Fitting a nanobody to a bacterial antitoxin domain

A surface that mixes oily side chains with charges of both signs poses a double problem: a binder must cover the nonpolar parts without stranding a charge away from water or a partner. Such a surface, built from helices and loops, is the site here. The target is an antitoxin Xre/MbcA/ParS-like toxin-binding domain-containing protein from Gammaproteobacteria, and the binder is a nanobody. All structures and binding effects are computed predictions, and none is measured.

Target sequence: MATLKIGSPPAHGYELPSSWAEAFCTTVDHIARFVDLPSQSLKRKDRIMNVKVQTRLIEVHALLRRVRPWFNSDQAAWAWYIGEPLVAFGRLTPAEIIKIHHEKGIEALNDWITERELGGFQ

Starting nanobody: EVQLQASGGGLVQAGGSLRLSCAASRSISSFLAMGWYRQAPGKQRELVASILNTGTAFYPDSVKGRFAISRDNAENTVYLQMNSLKPEDTAVYYCNTVDGADLEFWGQGTQVTVSS

A model of the two together, with the target as the first chain:
């Protein structure tokens, strides 16, 4: 059994929603809500391996990996993702940006992270 | 301190177009993002478009496909092209900037009225 660790490769070679739920002390339903996937697609083994499901989880994991150094824990990075209002995006959270704008939201968040890294502690 | 001047509002028939301009008193390349917001009477101010320094634009679903934000660094100006306007788009439109410390600077509003 392997719990998600942000920045480490998944133990099974694919993203496993139960490992996410364990790492963030939550449920698979909660994970599904905040990555904008149907809950049933994260509960069935055949659905978890679907390319769309894996792509979304990989995209969110990659965002979390980029911001992970800003926080003291994986759980704090997750809390940022689900709850931190971003001023440049009208105070939408990262999760809301992805829910509303899908791949364009992910692109915008990655660009925003890049701009913050250049203007911040660098 | 930056001064922002929004202009281009007016009265337009439903289905029409308007282009809003936001001129900044200093280089817009120095900001993390610039955005357009709107506020209808009795409603909270809401984002309608944002553009990052990299040129990446972001829109809520209510205006997606109808509004386009753009920037002209040489003119220190950000534009909002509004097409297929609806009466629901009637509001005072404000531009803002966001710097690297997440400080916001706001311009005066420009009224947009869409008649049915």
């Amino acid at each position: 059994m392997a719990t998600l660790k942000i920045g480490s490769p998944p133990a099974h070679g694919y993203e496993l929603p139960s490992s996410w739920a364990e790492a963030f002390c939550t449920t698979v339903d909660h994970i599904a809500r905040f990555v904008d996937l149907p809950s049933q697609s994260l509960k069935r083994k055949d659905r978890i391996m679907n390319v769309k499901v894996q792509t979304r989880l990989i995209e969110v994991h990659a965002l979390l990996r980029r911001v992970r150094p800003w926080f003291n824990s994986d759980q704090a990075a997750w809390a940022w993702y689900i709850g931190e209002p971003l001023v440049a995006f009208g105070r939408l959270t990262p999760a809301e940006i992805i829910k509303i704008h899908h791949e364009k939201g992910i692109e915008a968040l990655n660009d925003w992270i890049t701009e913050r890294e250049l203007g911040g502690f660098q | 301190e930056v001064q922002l001047q929004a202009s281009g509002g007016g009265l337009v028939q439903a289905g029409g177009s308007l282009r809003l301009s936001c001129a900044a008193s200093r280089s817009i390349s120095s900001f993390l993002a610039m955005g357009w917001y709107r506020q209808a009477p009795g409603k909270q101010r809401e984002l309608v478009a944002s553009i990052l320094n990299t040129g990446t634009a972001f829109y809520p679903d209510s205006v997606k496909g109808r509004f386009a934000i753009s920037r002209d660094n040489a003119e220190n100006t950000v534009y909002l092209q509004m097409n297929s306007l609806k009466p629901e788009d009637t509001a005072v439109y404000y531009c803002n900037t966001v710097d690297g410390a997440d400080l916001e600077f706001w311009g005066q509003g420009t009224q947009v009225t869409v008649s049915s």

Numbering runs sequentially along each chain, with no antibody scheme. Mutations are always in the binder, and each mutant is compared with the parent sequence, the best design so far.

We begin with D102→W and E104→W in CDR3. Binder D102 forms a salt bridge with target R116, while binder E104 pairs with target R91 and rests against V87. The mutant's predicted affinity comes out far behind the parent's, and no reliable pose emerges. Bulky, neutral indoles probably cannot replace carboxylates facing arginines.

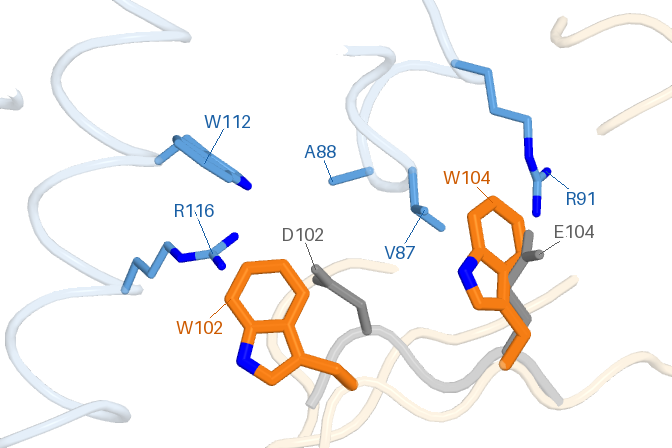
D102→W and E104→W, overlaid on the parent pose near target V87, R91 and R116, with old side chains gray, new ones orange and target residues blue. These views use one predicted model apiece and draw its polar contacts as dashes; the text counts only contacts that most of the models share.

Next come T54→N and F58→T in CDR2. Binder T54 touches target E115 and hydrogen-bonds to it through the backbone; binder F58 lies against target F89, L92, I97 and H101. The pair is predicted to make an inferior binder. Its placement is uncertain, but a small, polar threonine plausibly covers that largely oily patch poorly.

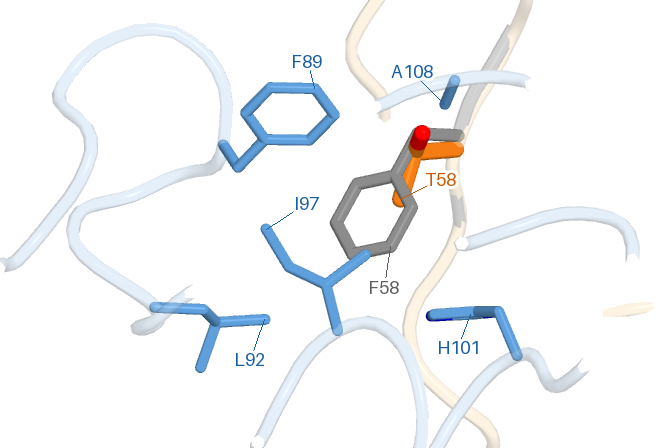
F58→T, overlaid on the parent pose near target F89, L92, I97 and H101.

T54→S alters the same neighbor of target E115, and comes with D99→T at a CDR3 position lacking lasting target contact. Together they are predicted to be roughly binding-neutral. Binder S54 only grazes target D111 and E115, and T99 remains uninvolved, suggesting that the threonine methyl at 54 matters little. The parent stays.

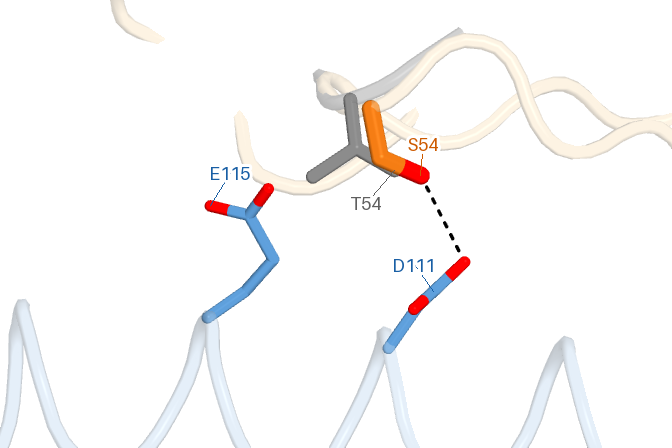
T54→S beside target D111 and E115.

Let's talk about N53→R and Y59→W in CDR2. Binder N53 only brushes target E115, and binder Y59 makes a backbone hydrogen bond to target H101. The pair is predicted to help binding and becomes the parent sequence. Binder R53 forms a salt bridge with target E115, while W59 keeps the backbone bond and adds packing against target H101. Either could explain the gain, which comes despite a lost hydrogen bond between binder T56 and target D111.

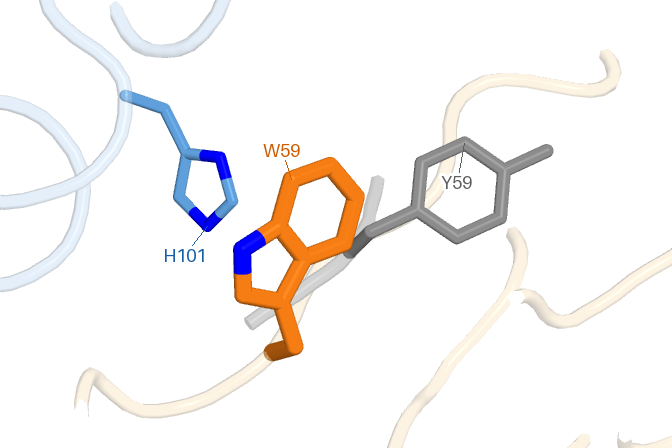
Y59→W beside target H101.

F58→L and W59→Y change binder F58, now against target F89, I97, H101 and A108, and its neighbor, which leans on target H101. With these mutations the binder is expected to bind more strongly, so both carry forward. Binder L58 keeps target F89, H101 and A108, trading I97 for K104, and Y59 retains only the backbone bond. Binder T54 and T56 now both hydrogen-bond to target D111. Perhaps the smaller side chains let CDR2 settle better against the helix.

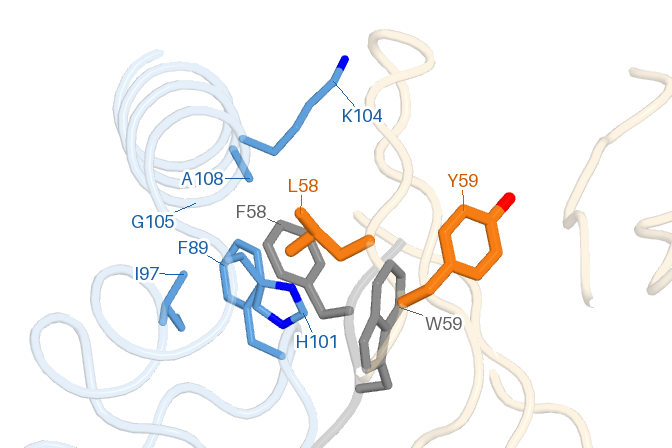
F58→L and W59→Y near target F89, I97, H101, K104 and A108.

L58→V shortens the leucine touching target F89, H101, K104 and A108, while G100→L replaces a CDR3 glycine that skims target R116. Predicted affinity comes out about even, and the parent stays. Binder V58 reaches only target F89 and H101, whereas L100 gains a backbone hydrogen bond to target R116 and packs against G119. A loss and a gain may be cancelling.

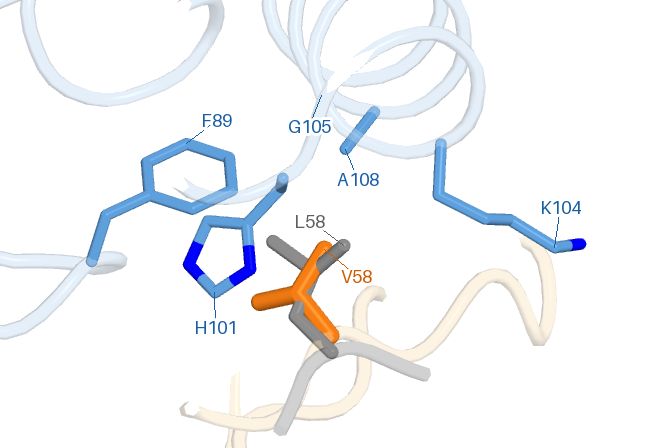
L58→V near target F89, H101, K104 and A108.

Consider T56→V and L58→Y. Binder T56 hydrogen-bonds to target E107 and D111 and touches A108; L58 occupies the neighboring patch around target F89. These mutations presumably make the binder far inferior to the parent, and no dependable pose results. Valine has threonine's shape but no hydroxyl to offer the acids, and tyrosine may crowd the patch.

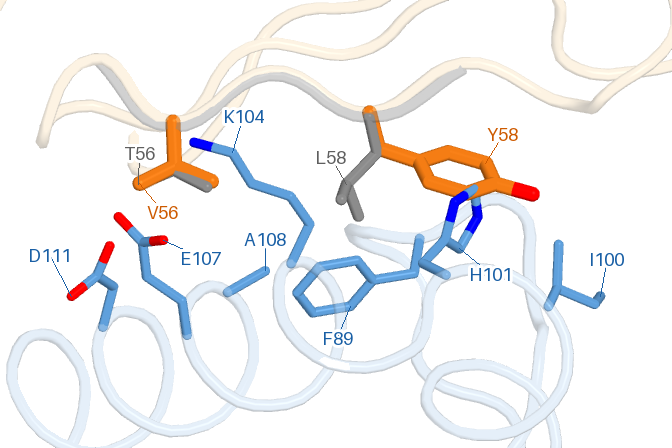
T56→V and L58→Y, overlaid on the parent pose near target F89, H101, E107 and D111.

L32→Y changes a CDR1 leucine resting on target W112 and E115, and L58→E puts a charge where leucine meets target F89. The pair is a large predicted loss for binding. The nanobody docks differently, with its Y32 on target T55, I58 and E59, and its E58 on target Y14 and M49. The cost of burying a carboxylate may disfavor the original site, though the larger tyrosine could contribute.

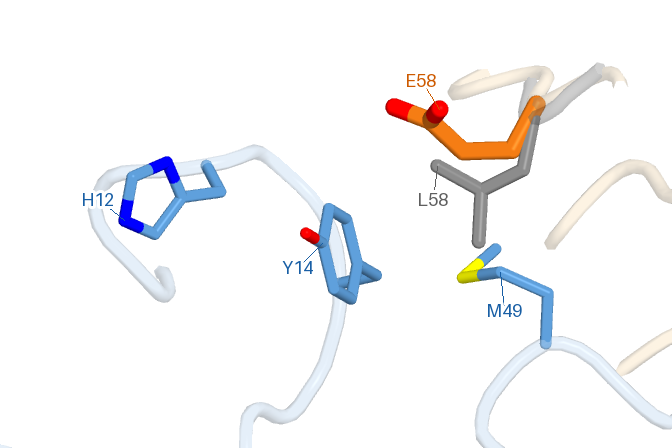
L58→E near target H12, Y14 and M49, with the parent overlaid on the mutant's pose.

Let's turn to A33→R and E104→D. Binder A33, in CDR1, sits against target A88, and binder E104 reaches target V87 and R91. The pair is predicted to hurt binding badly, and the model cannot place the mutant with confidence. Arginine may not fit where alanine does, and aspartate, though still negative, may fall short of target R91.

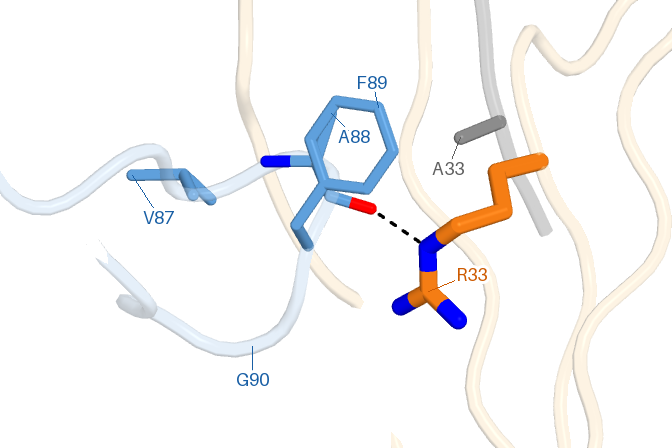
A33→R near target V87, A88, F89 and G90.

R53→I replaces the salt-bridge partner of target E115, and L58→F restores the ring beside target F89 and H101. So mutated, the binder is expected to bind far less strongly, with no trustworthy pose. Earlier parents accommodate F58, which casts suspicion on isoleucine facing an acid, although the two mutations are not separated.

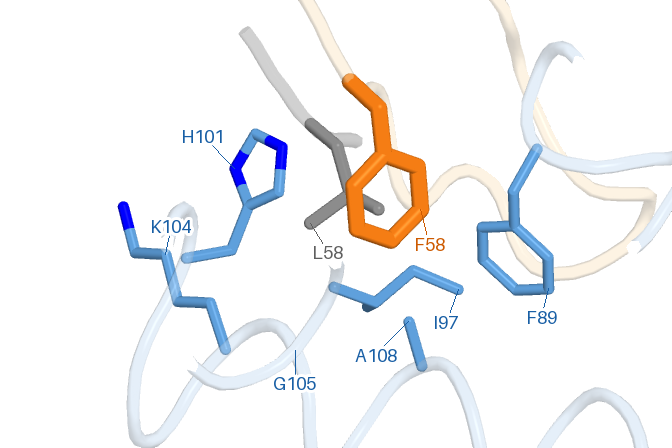
L58→F near target F89, I97, H101, K104 and A108.

D102→H and E104→Q change the binder acids that flank target V87 and pair with R116 and R91, respectively. Predicted affinity falls far behind the parent's, and the pose is unresolved. Glutamine nearly matches glutamate in size and histidine is mostly neutral, so charge itself probably matters here.

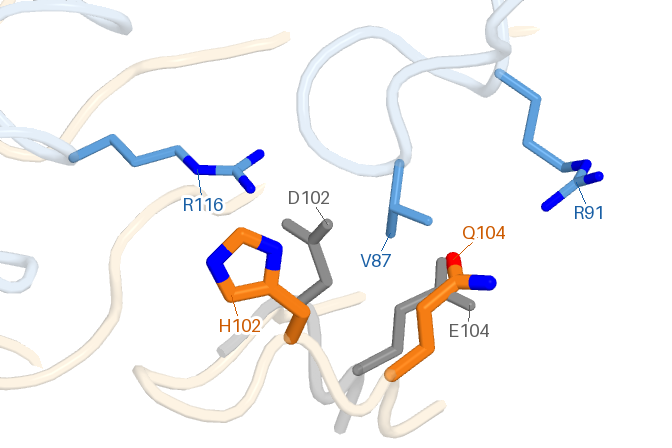
D102→H and E104→Q near target V87, R91 and R116.

Take V98→I and E104→Y in CDR3. Binder V98 nestles against target V87 and A88, while binder E104 pairs with target R91. In predicted binding, this mutant is far inferior to the parent. No convincing pose appears. Losing the salt bridge could suffice, so this says little about isoleucine's extra carbon.

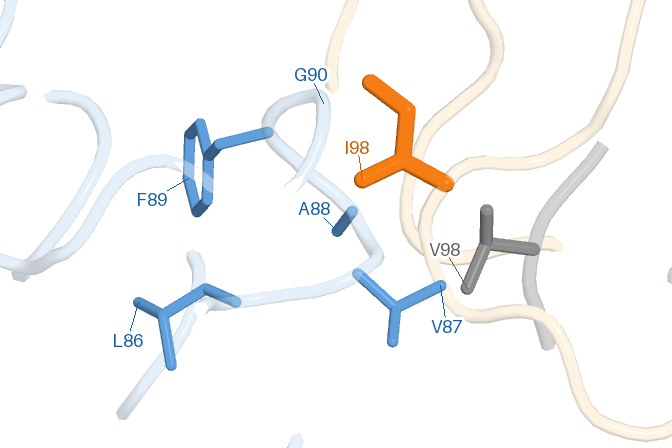
V98→I, overlaid on the parent pose near target V87, A88 and F89.

R26→K affects a CDR1 residue with no lasting target contact, and L52→V a CDR2 leucine lying against target F89 and A108. The combination is a large predicted loss for binding. Binder K26 stays out of the interface, while V52 keeps target F89 but loses A108. The shorter side chain at 52 is the likelier cause, presumably because it leaves a gap.

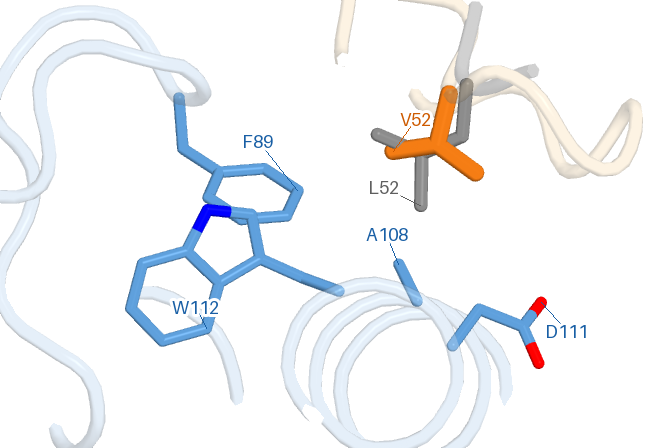
L52→V near target F89, A108, D111 and W112.

Let's look at L58→I and D102→S. Binder L58 spans target F89, H101, K104 and A108, and binder D102 meets target V87 and R116. The pair is predicted to hurt binding greatly. Binder I58 keeps only target F89 and H101, and S102 touches target V87 without a salt bridge. Valine at 58 shows the same reduced reach in a mutant that holds even, so the missing charge is the stronger suspect.

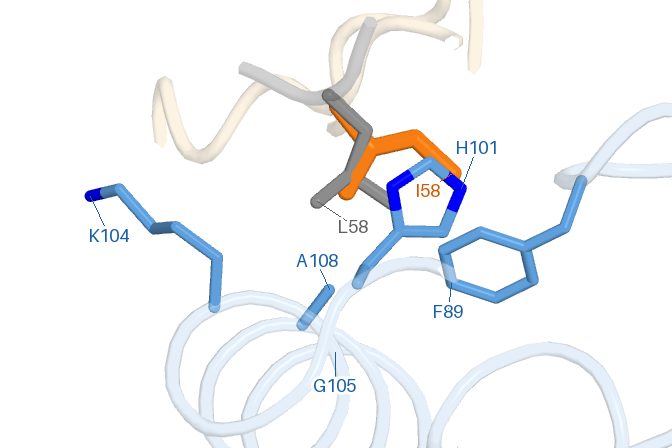
L58→I near target F89, H101, K104 and A108.

L32→W enlarges the residue on target W112 and E115, and T56→S trims the one hydrogen-bonded to target E107 and D111. With both, the binder is expected to bind much less strongly. Binder W32 touches only target E115, and S56 has no persistent contact despite its hydroxyl. Threonine's methyl may hold that hydroxyl in position, or the indole may push the surfaces apart.

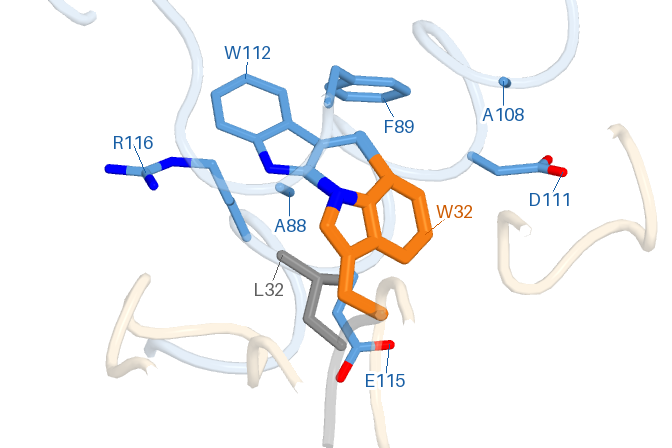
L32→W near target F89, W112, E115 and R116.

Now take Y59→L and G100→L. Binder Y59 bonds to target H101 through its backbone, and binder G100 hardly reaches target R116. The mutant's predicted affinity comes out ahead, and it becomes the parent sequence. Binder L59 keeps the backbone bond, and L100 adds one to target R116. Binder L47 also gains packing on target F89 and G90, and binder S50 bonds to the backbone of target A88. Leucine at 100 may steady CDR3, this time with L58 intact, but neither mutation is tested alone.

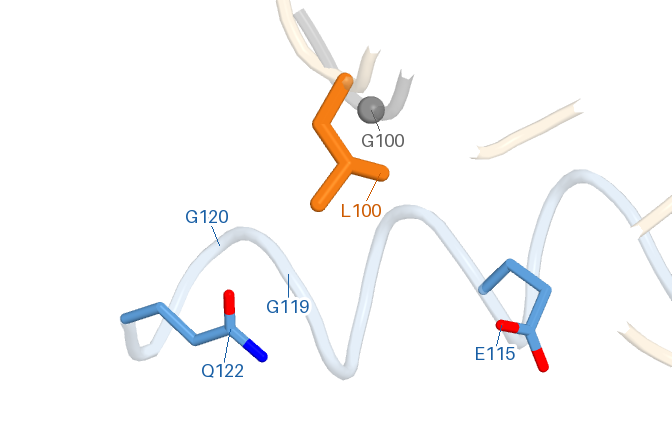
G100→L near target E115, G119, G120 and Q122.

This design is the best overall. It differs from the start by N53→R, F58→L, Y59→L and G100→L, and is predicted to bind far better, with a confidently modelled interface.

Final nanobody: EVQLQASGGGLVQAGGSLRLSCAASRSISSFLAMGWYRQAPGKQRELVASILRTGTALLPDSVKGRFAISRDNAENTVYLQMNSLKPEDTAVYYCNTVDLADLEFWGQGTQVTVSS

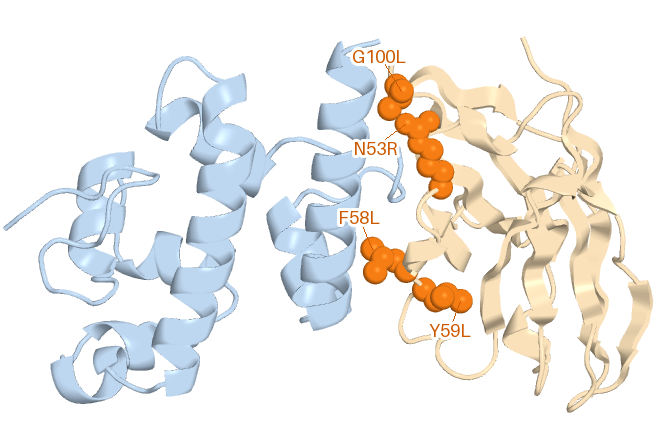
The final complex, with the target pale blue, the binder pale orange and side chains that differ from the start as orange spheres.

The predictions favor a binder with a nonpolar center and matched charges around it, though paired mutations leave individual contributions uncertain. On the binder, keep D102 and E104 opposite target R116 and R91, and arginine at 53 opposite target E115. Leucines at 32, 52 and 58 suit the surface formed by target F89, H101, A108 and W112, while compact A33 and V98 fit against target A88 and V87. Binder T56 supplies a hydroxyl to target D111, and position 54 accepts threonine or serine. Positions 59 and 100 hydrogen-bond through their backbones, and leucine at both is the favored combination.

The predictions argue against neutralizing the CDR3 acids, shortening the binder's E104 or L52, adding bulk at 32 or 33, replacing T56, or putting a polar or charged side chain at 58.